Biochemist: A phenylalanine stands out on a helical, largely polar face of our target, the E component of the type III secretion needle from Paraburkholderia. The binder is a nanobody, and both chains are numbered sequentially, with no antibody scheme.

Target: MNLDDEMRDLRQADDAISAAQSRIGRQFELLQALDRDGHNTGQAEKLLAEMQKALQVMIQYRATIAAAIDSIKAKKL

Starting nanobody: QVQLQESGGGLVQPGGSLRLSCAASGSTVSISGVGWYRQAPGKQREPVAISTSRGKTYYAEPVKGRFTISRDNAQNKVYLQMNSLKPEDTAVYYCWLHDVVTDRSSWGQGTQVTVSS

Predicted structure:
């Protein structure tokens, strides 16, 4: 993998992380609305937990891309 | 109309603590949904914590166990206690309020938190 490919992958990972964070924000708002109206929140809470797990995986993947970029840059010294 | 004003931001070292405060007018905190979001430079605004109008709380995973949302109903304020601060917590923090009567959400102007050596 060259630097250009890794930089593209980093940008794509950052875009995916931003989208996931936006979805979690909307899930928080749904939980407020469900709880306000006295509806059961259990399924929405389960989904929030899964969304947060998925986000953590994306962040770990981004970290591997960032490390690869640093390695490429160190070799060019 | 609802107005939210954050305060309590500043510069703090890693491992330090800050308490953010949000003063609300035009809405009643004790019966509203309330929360905190944050936005780091070059990134989209992300959720941090909410407290529902009935008092349930939800936290973003990176802040669980370190941050606590709370209210002072007598002063019509919302708080965010931030402990064990890390450089990645650096952001502008925004107070959020959802008025259950009008079904409208409002945002504050933001307060800067910088965590750096």
């Amino acid at each position: 993998m060259n630097l250009d490919d890794e930089m593209r992958d980093l940008r794509q990972a950052d875009d995916a992380i931003s989208a996931a964070q936006s979805r979690i924000g909307r899930q928080f708002e749904l939980l407020q609305a469900l709880d306000r109206d006295g509806h059961n929140t259990g399924q929405a809470e389960k989904l929030l937990a899964e969304m947060q797990k998925a986000l953590q995986v994306m962040i770990q993947y981004r970290a591997t891309i960032a490390a690869a970029i640093d390695s490429i840059k160190a070799k060019k010294l | 109309q609802v107005q939210l004003q954050e305060s309590g931001g500043g510069l703090v070292q890693p491992g330090g603590s800050l308490r953010l405060s949000c003063a609300a007018s035009g809405s009643t905190v004790s019966i509203s949904g309330v929360g905190w979001y944050r936005q780091a430079p070059g990134k989209q605004r992300e959720p941090v914590a909410i407290s529902t109008s009935r008092g349930k709380t939800y936290y973003a995973e990176p802040v669980k166990g370190r941050f606590t949302i709370s209210r002072d109903n007598a002063q019509n304020k919302v708080y965010l206690q931030m402990n064990s601060l890390k450089p990645e917590d650096t952001a502008v923090y925004y107070c959020w309020l959802h008025d259950v009567v009008t079904d409208r959400s409002s945002w504050g102007q933001g307060t800067q938190v910088t965590v750096s050596s």

How do they meet?

Structural biologist: All structures and binding effects here are computed, and none is measured. That phenylalanine, the target's F28, lies against the binder's P47, I50 and Y58. CDR2 reaches the target's Q32, D35 and E45, while CDR3 meets its R36. Each trial mutates the best design so far, the incumbent, and is compared with it.

Biochemist: We begin in CDR2 with I50T and Y58N. Both original residues touch the target's F28, and Y58 also contacts L31 and hydrogen-bonds to E45. What happens?

Structural biologist: The pair is predicted to destabilize the complex greatly, leaving no reliable binding geometry. Smaller, polar side chains probably cover F28 poorly, though their effects can't be separated.

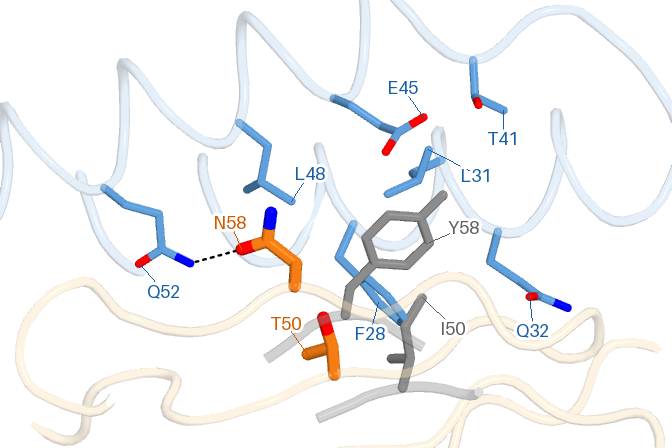
Y58N and I50T near the target's F28, L31 and E45, with old side chains gray, new ones orange and target residues blue. Throughout, dashed lines are the polar contacts of just the one model drawn; the discussion ignores those that don't recur across predictions.

Biochemist: What about G33Q with K56R? G33 in CDR1 grazes the target's Q32. K56 in CDR2 lies against D35, hydrogen-bonds to T41 and forms a salt bridge with E45.

Structural biologist: The calculation strongly disfavors them, and the binder's placement becomes uncertain. Arginine keeps the charge, so its bulk, or crowding where glycine had no side chain, may be responsible.

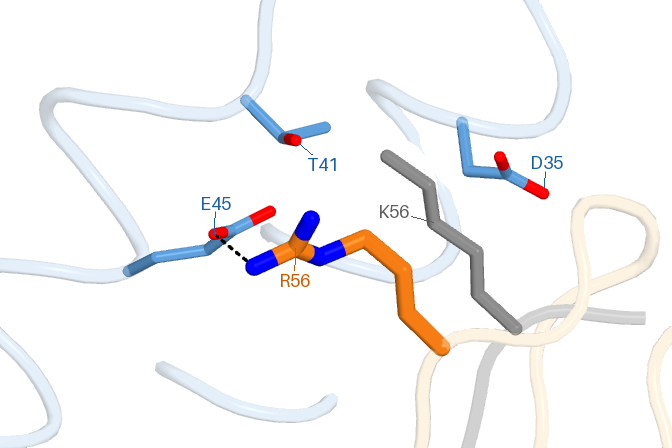
K56R with the target's D35, T41 and E45.

Biochemist: Next come R54Q and H98F. R54 in CDR2 touches the target's D35 and R36 and hydrogen-bonds to the D35 backbone. H98 in CDR3 only brushes Q32 and R36.

Structural biologist: Together they are heavily disfavored, with no dependable model of the complex. Glutamine may fall short of that backbone, or phenylalanine may suit its polar neighbors badly.

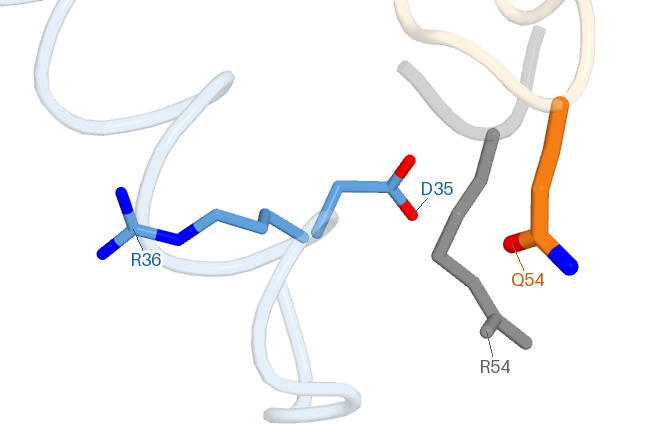
R54Q beside the target's D35 and R36, with the variant laid onto the earlier pose.

Biochemist: And G55Y with K56D? G55 has no lasting target contact, while K56 engages the target's D35, T41 and E45.

Structural biologist: A large destabilization is predicted, and no trustworthy pose emerges. Aspartate would put negative charge between two target carboxylates, and replacing glycine could also strain the CDR2 turn.

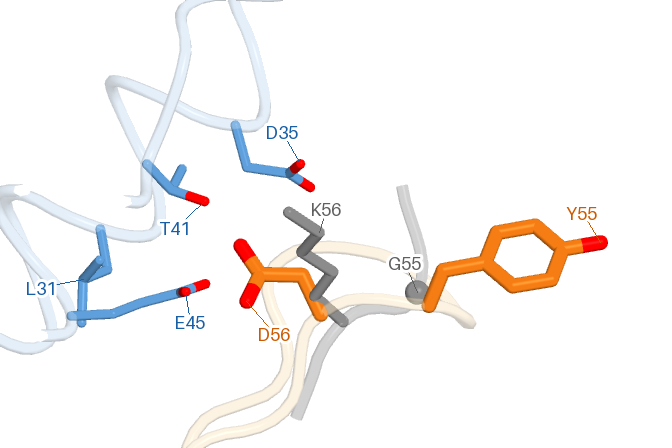
K56D and G55Y near the target's D35, T41 and E45, with the variant laid onto the earlier pose.

Biochemist: V101 in CDR3 makes no consistent contact with the target. What does V101R do?

Structural biologist: The calculation is indifferent to it. Arginine finds no regular partner either, which probably explains the tolerance. The incumbent stays.

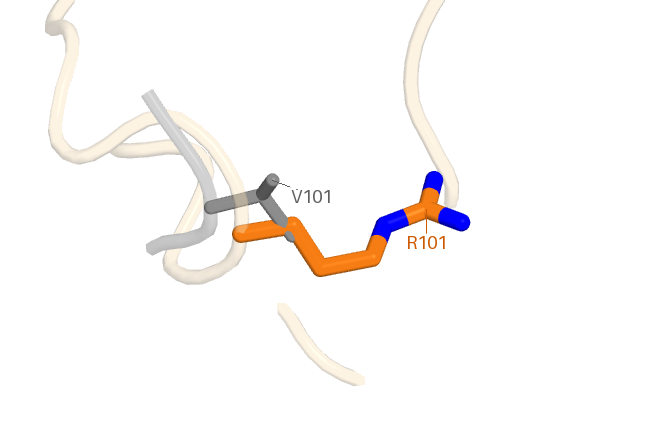
V101R, with no target residue close enough to draw.

Biochemist: Take S53K with Y59G in CDR2. The S53 backbone hydrogen-bonds to the target's Q32, and Y59 lightly touches F28 and Q52.

Structural biologist: These are predicted to destabilize the complex severely, and its geometry is unresolved. Lysine might crowd Q32 or repel the target's R36, while glycine might loosen the binder's strand.

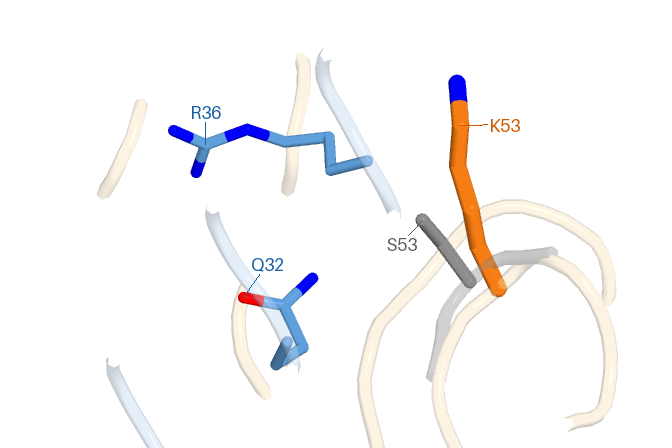
S53K with the target's Q32 and R36.

Biochemist: How do I50M and D103Y fare? I50 rests on the target's F28, and D103 in CDR3 forms a salt bridge with R36.

Structural biologist: They are favored by the calculation and give a new incumbent. M50 reaches both F28 and Q32, and Y103 lies against R36 in place of the salt bridge. The binder's K56 switches its salt bridge from E45 to D35. Methionine's reach may fill the interface better, and an aromatic ring can suit arginine, but neither mutation is tested alone.

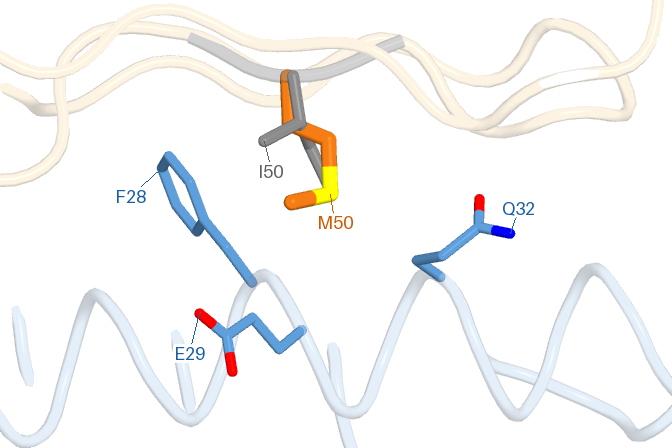
I50M with the target's F28, E29 and Q32.

Biochemist: On that design, consider I31N and V100D. I31 in CDR1 stays clear of the target, and V100 in CDR3 touches its R36.

Structural biologist: This pair is predicted to stabilize the complex, so both carry forward. D100 still touches R36 and adds a hydrogen bond to Q32, while N31 stays out of contact. The binder's W96 now meets E29, though S53 loses its hydrogen bonding to Q32. Aspartate plausibly suits this polar, positive patch, but N31 could contribute indirectly.

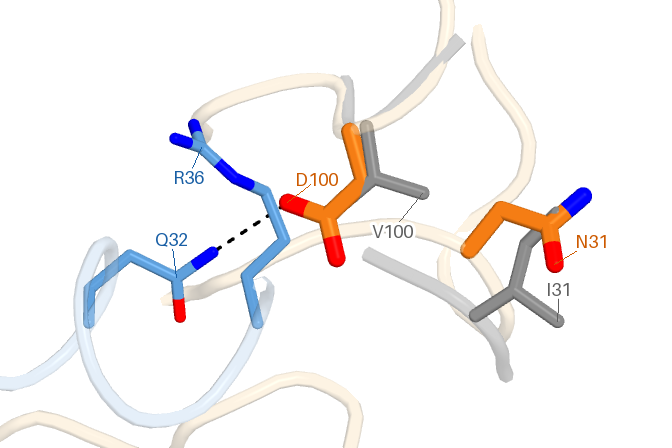
V100D and I31N, with the target's Q32 and R36.

Biochemist: Now M50V and S53Y. M50 by this point contacts the target's F28, L31 and Q32, and S53 just skims Q32.

Structural biologist: The calculation disfavors them by a wide margin and can't place the binder with confidence. Valine may be too short to cover the patch, or tyrosine too large beside Q32.

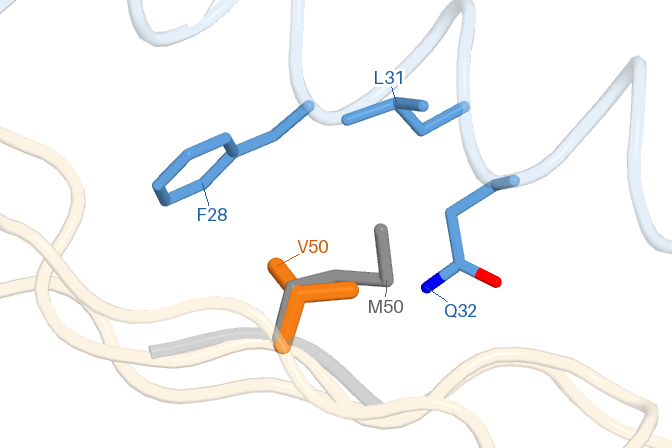
M50V with the target's F28, L31 and Q32.

Biochemist: D99 in CDR3 has no persistent target contact. What comes of D99V?

Structural biologist: It is predicted to destabilize the complex. V99 makes no contact either, but the binder's H98 loses a hydrogen bond to the target's R36, and E61 lets go of Q52, even as S53 regains Q32. The effect looks indirect, perhaps through the shape of CDR3.

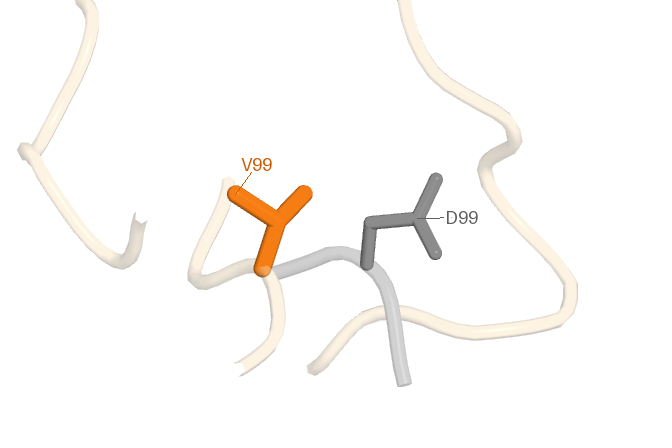
D99V, with no target residue within drawing range.

Biochemist: And H98N? In the incumbent, H98 lies against the target's Q32 and hydrogen-bonds to R36.

Structural biologist: That mutation is favored and joins the incumbent. N98 keeps touching Q32 and now hydrogen-bonds to it instead of R36. The binder's S53 recovers its backbone bond to Q32, and its Y37 settles against G25. A compact amide, able to donate and accept hydrogen bonds, seems a good match for glutamine.

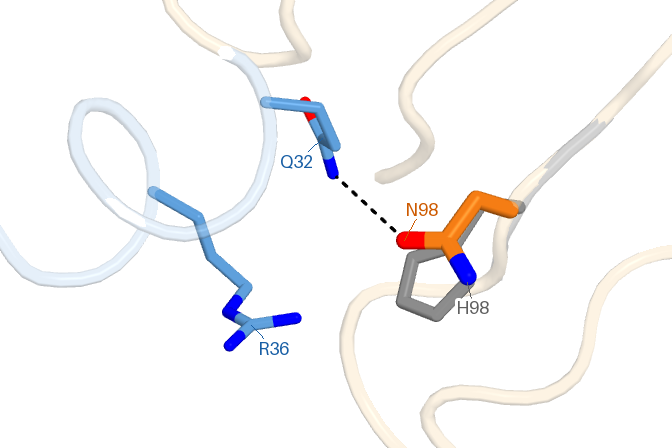
H98N with the target's Q32 and R36.

Biochemist: With N98 in place, what does D99V do? D99 still sits out of contact.

Structural biologist: The calculation disfavors it here too. V99 only grazes the target's R36, while the binder's N98 and D100 lose their hydrogen bonds to Q32. D99 may hold its neighbors in position.

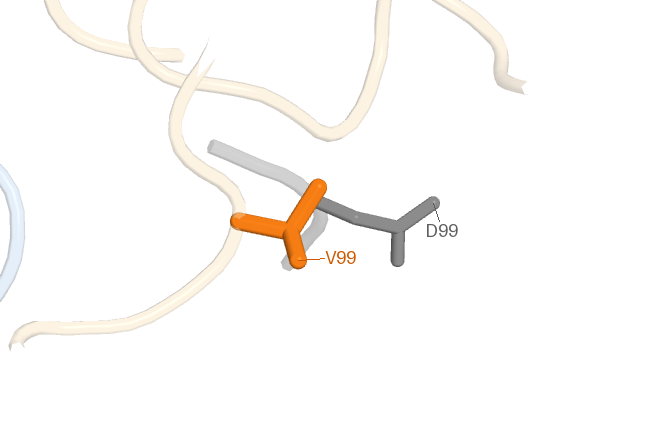
D99V in the N98 design, with no target residue near enough to show.

Biochemist: Suppose D99V comes with S30R in CDR1. Neither original residue holds a contact with the target.

Structural biologist: Destabilization is again predicted. Neither new side chain engages the target, and the binder's N98 leaves Q32. That resembles D99V alone, making valine the likelier cause.

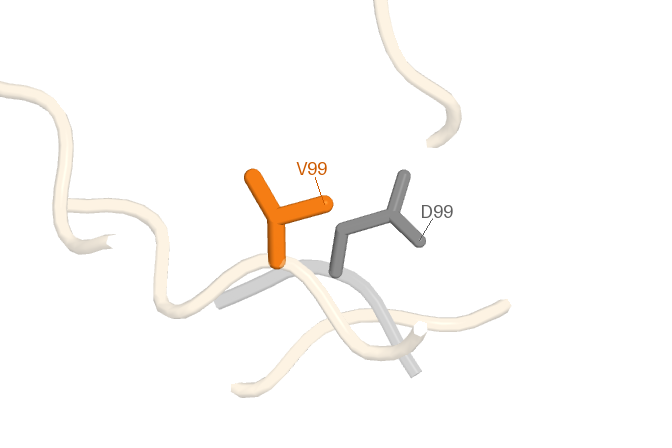
D99V from the trial with S30R, with no target residue close enough to draw.

Biochemist: What about D99V with V101R, replacing two CDR3 residues that lack regular target contacts?

Structural biologist: The combination is disfavored. R101 forms a salt bridge with the target's D37 but also presses against the like-charged R36. V99 stays out of contact, and N98 again loses Q32. The new salt bridge apparently can't make up for these changes.

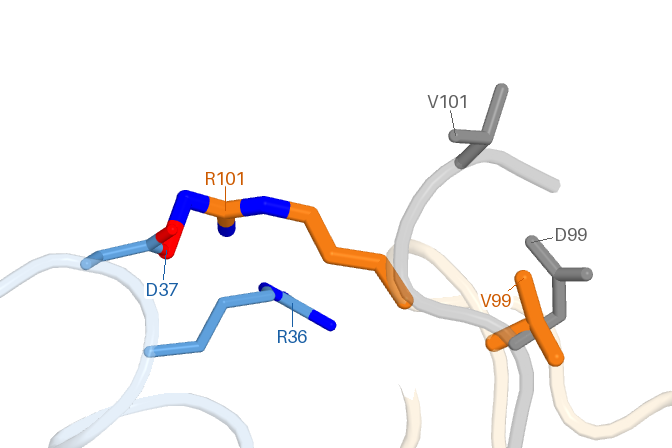
V101R and D99V with the target's R36 and D37, with the old binder laid onto the new pose.

Biochemist: Back in CDR2, we have S53T and Y58F. The S53 backbone bonds to the target's Q32. Y58 contacts F28, L31, E45 and L48, and hydrogen-bonds to E45.

Structural biologist: They are predicted to destabilize the complex. T53 keeps the backbone bond and adds a side-chain bond to Q32. F58 keeps the ring's contacts but has no hydroxyl for E45. That loss is a plausible cause, though threonine may share the responsibility, and the binder's M50 also slips off L31.

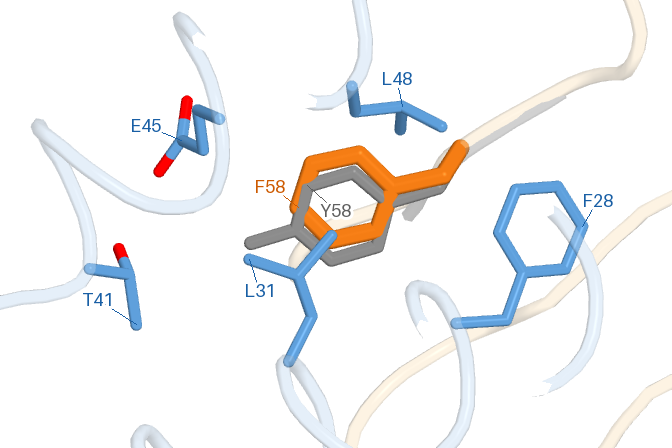
Y58F with the target's F28, L31, E45 and L48.

Biochemist: And S30R with V101R, where both original residues sit apart from the target?

Structural biologist: Predicted stability is essentially unchanged, so the incumbent stays. Neither arginine makes a lasting contact. This supports D99V as the liability when each was paired with it.

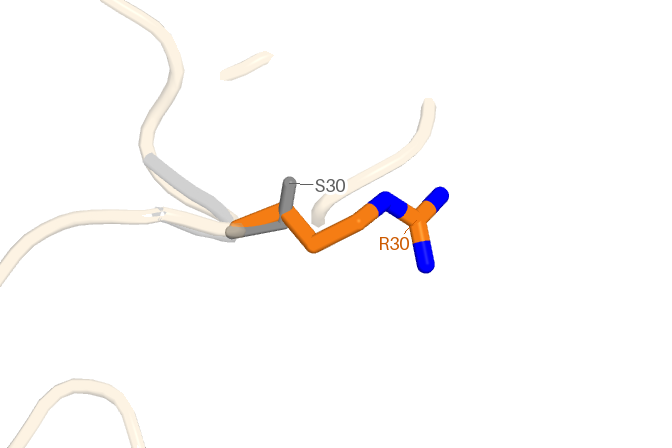
S30R, with no target residue nearby to draw.

Biochemist: Which design comes out best overall?

Structural biologist: The one carrying I31N, I50M, H98N, V100D and D103Y. The calculation favors it greatly over the start, and its modelled interface is confident.

Final nanobody: QVQLQESGGGLVQPGGSLRLSCAASGSTVSNSGVGWYRQAPGKQREPVAMSTSRGKTYYAEPVKGRFTISRDNAQNKVYLQMNSLKPEDTAVYYCWLNDDVTYRSSWGQGTQVTVSS

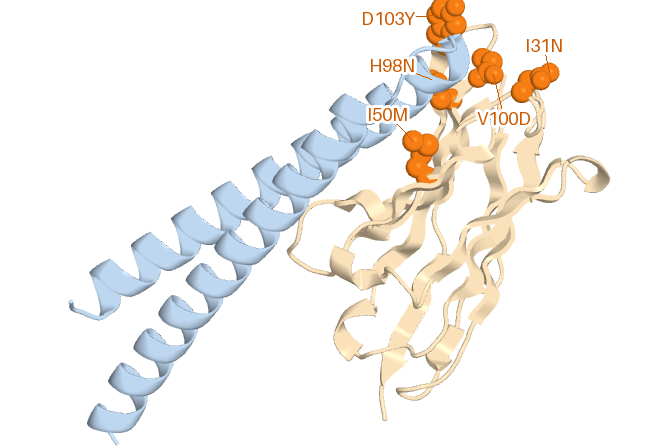
The whole final complex, with the target pale blue, the binder pale orange and side chains that differ from the start as orange spheres.

Biochemist: So what does this target want from a binder?

Structural biologist: The predictions favor generous hydrophobic cover for the target's F28 and its neighbors, here from the binder's P47, M50 and Y58, with the tyrosine hydroxyl reaching E45. Around the target's Q32 and R36, they favor compact hydrogen-bonding residues, N98 and D100, alongside the aromatic Y103. Only N98 earns its credit alone. The target's D35 is held by the binder's T52 and the positive R54 and K56, while framework residues Y37, Q44, E46 and E61 extend the interface along the helices.

The predictions also favor keeping the binder's D99 over valine, despite its lack of direct contact, whereas arginine at 30 or 101 offers no gain. They argue against short side chains at 50, bulky ones at 53, and replacing R54, K56 or Y58, although each of those warnings rests on paired mutations.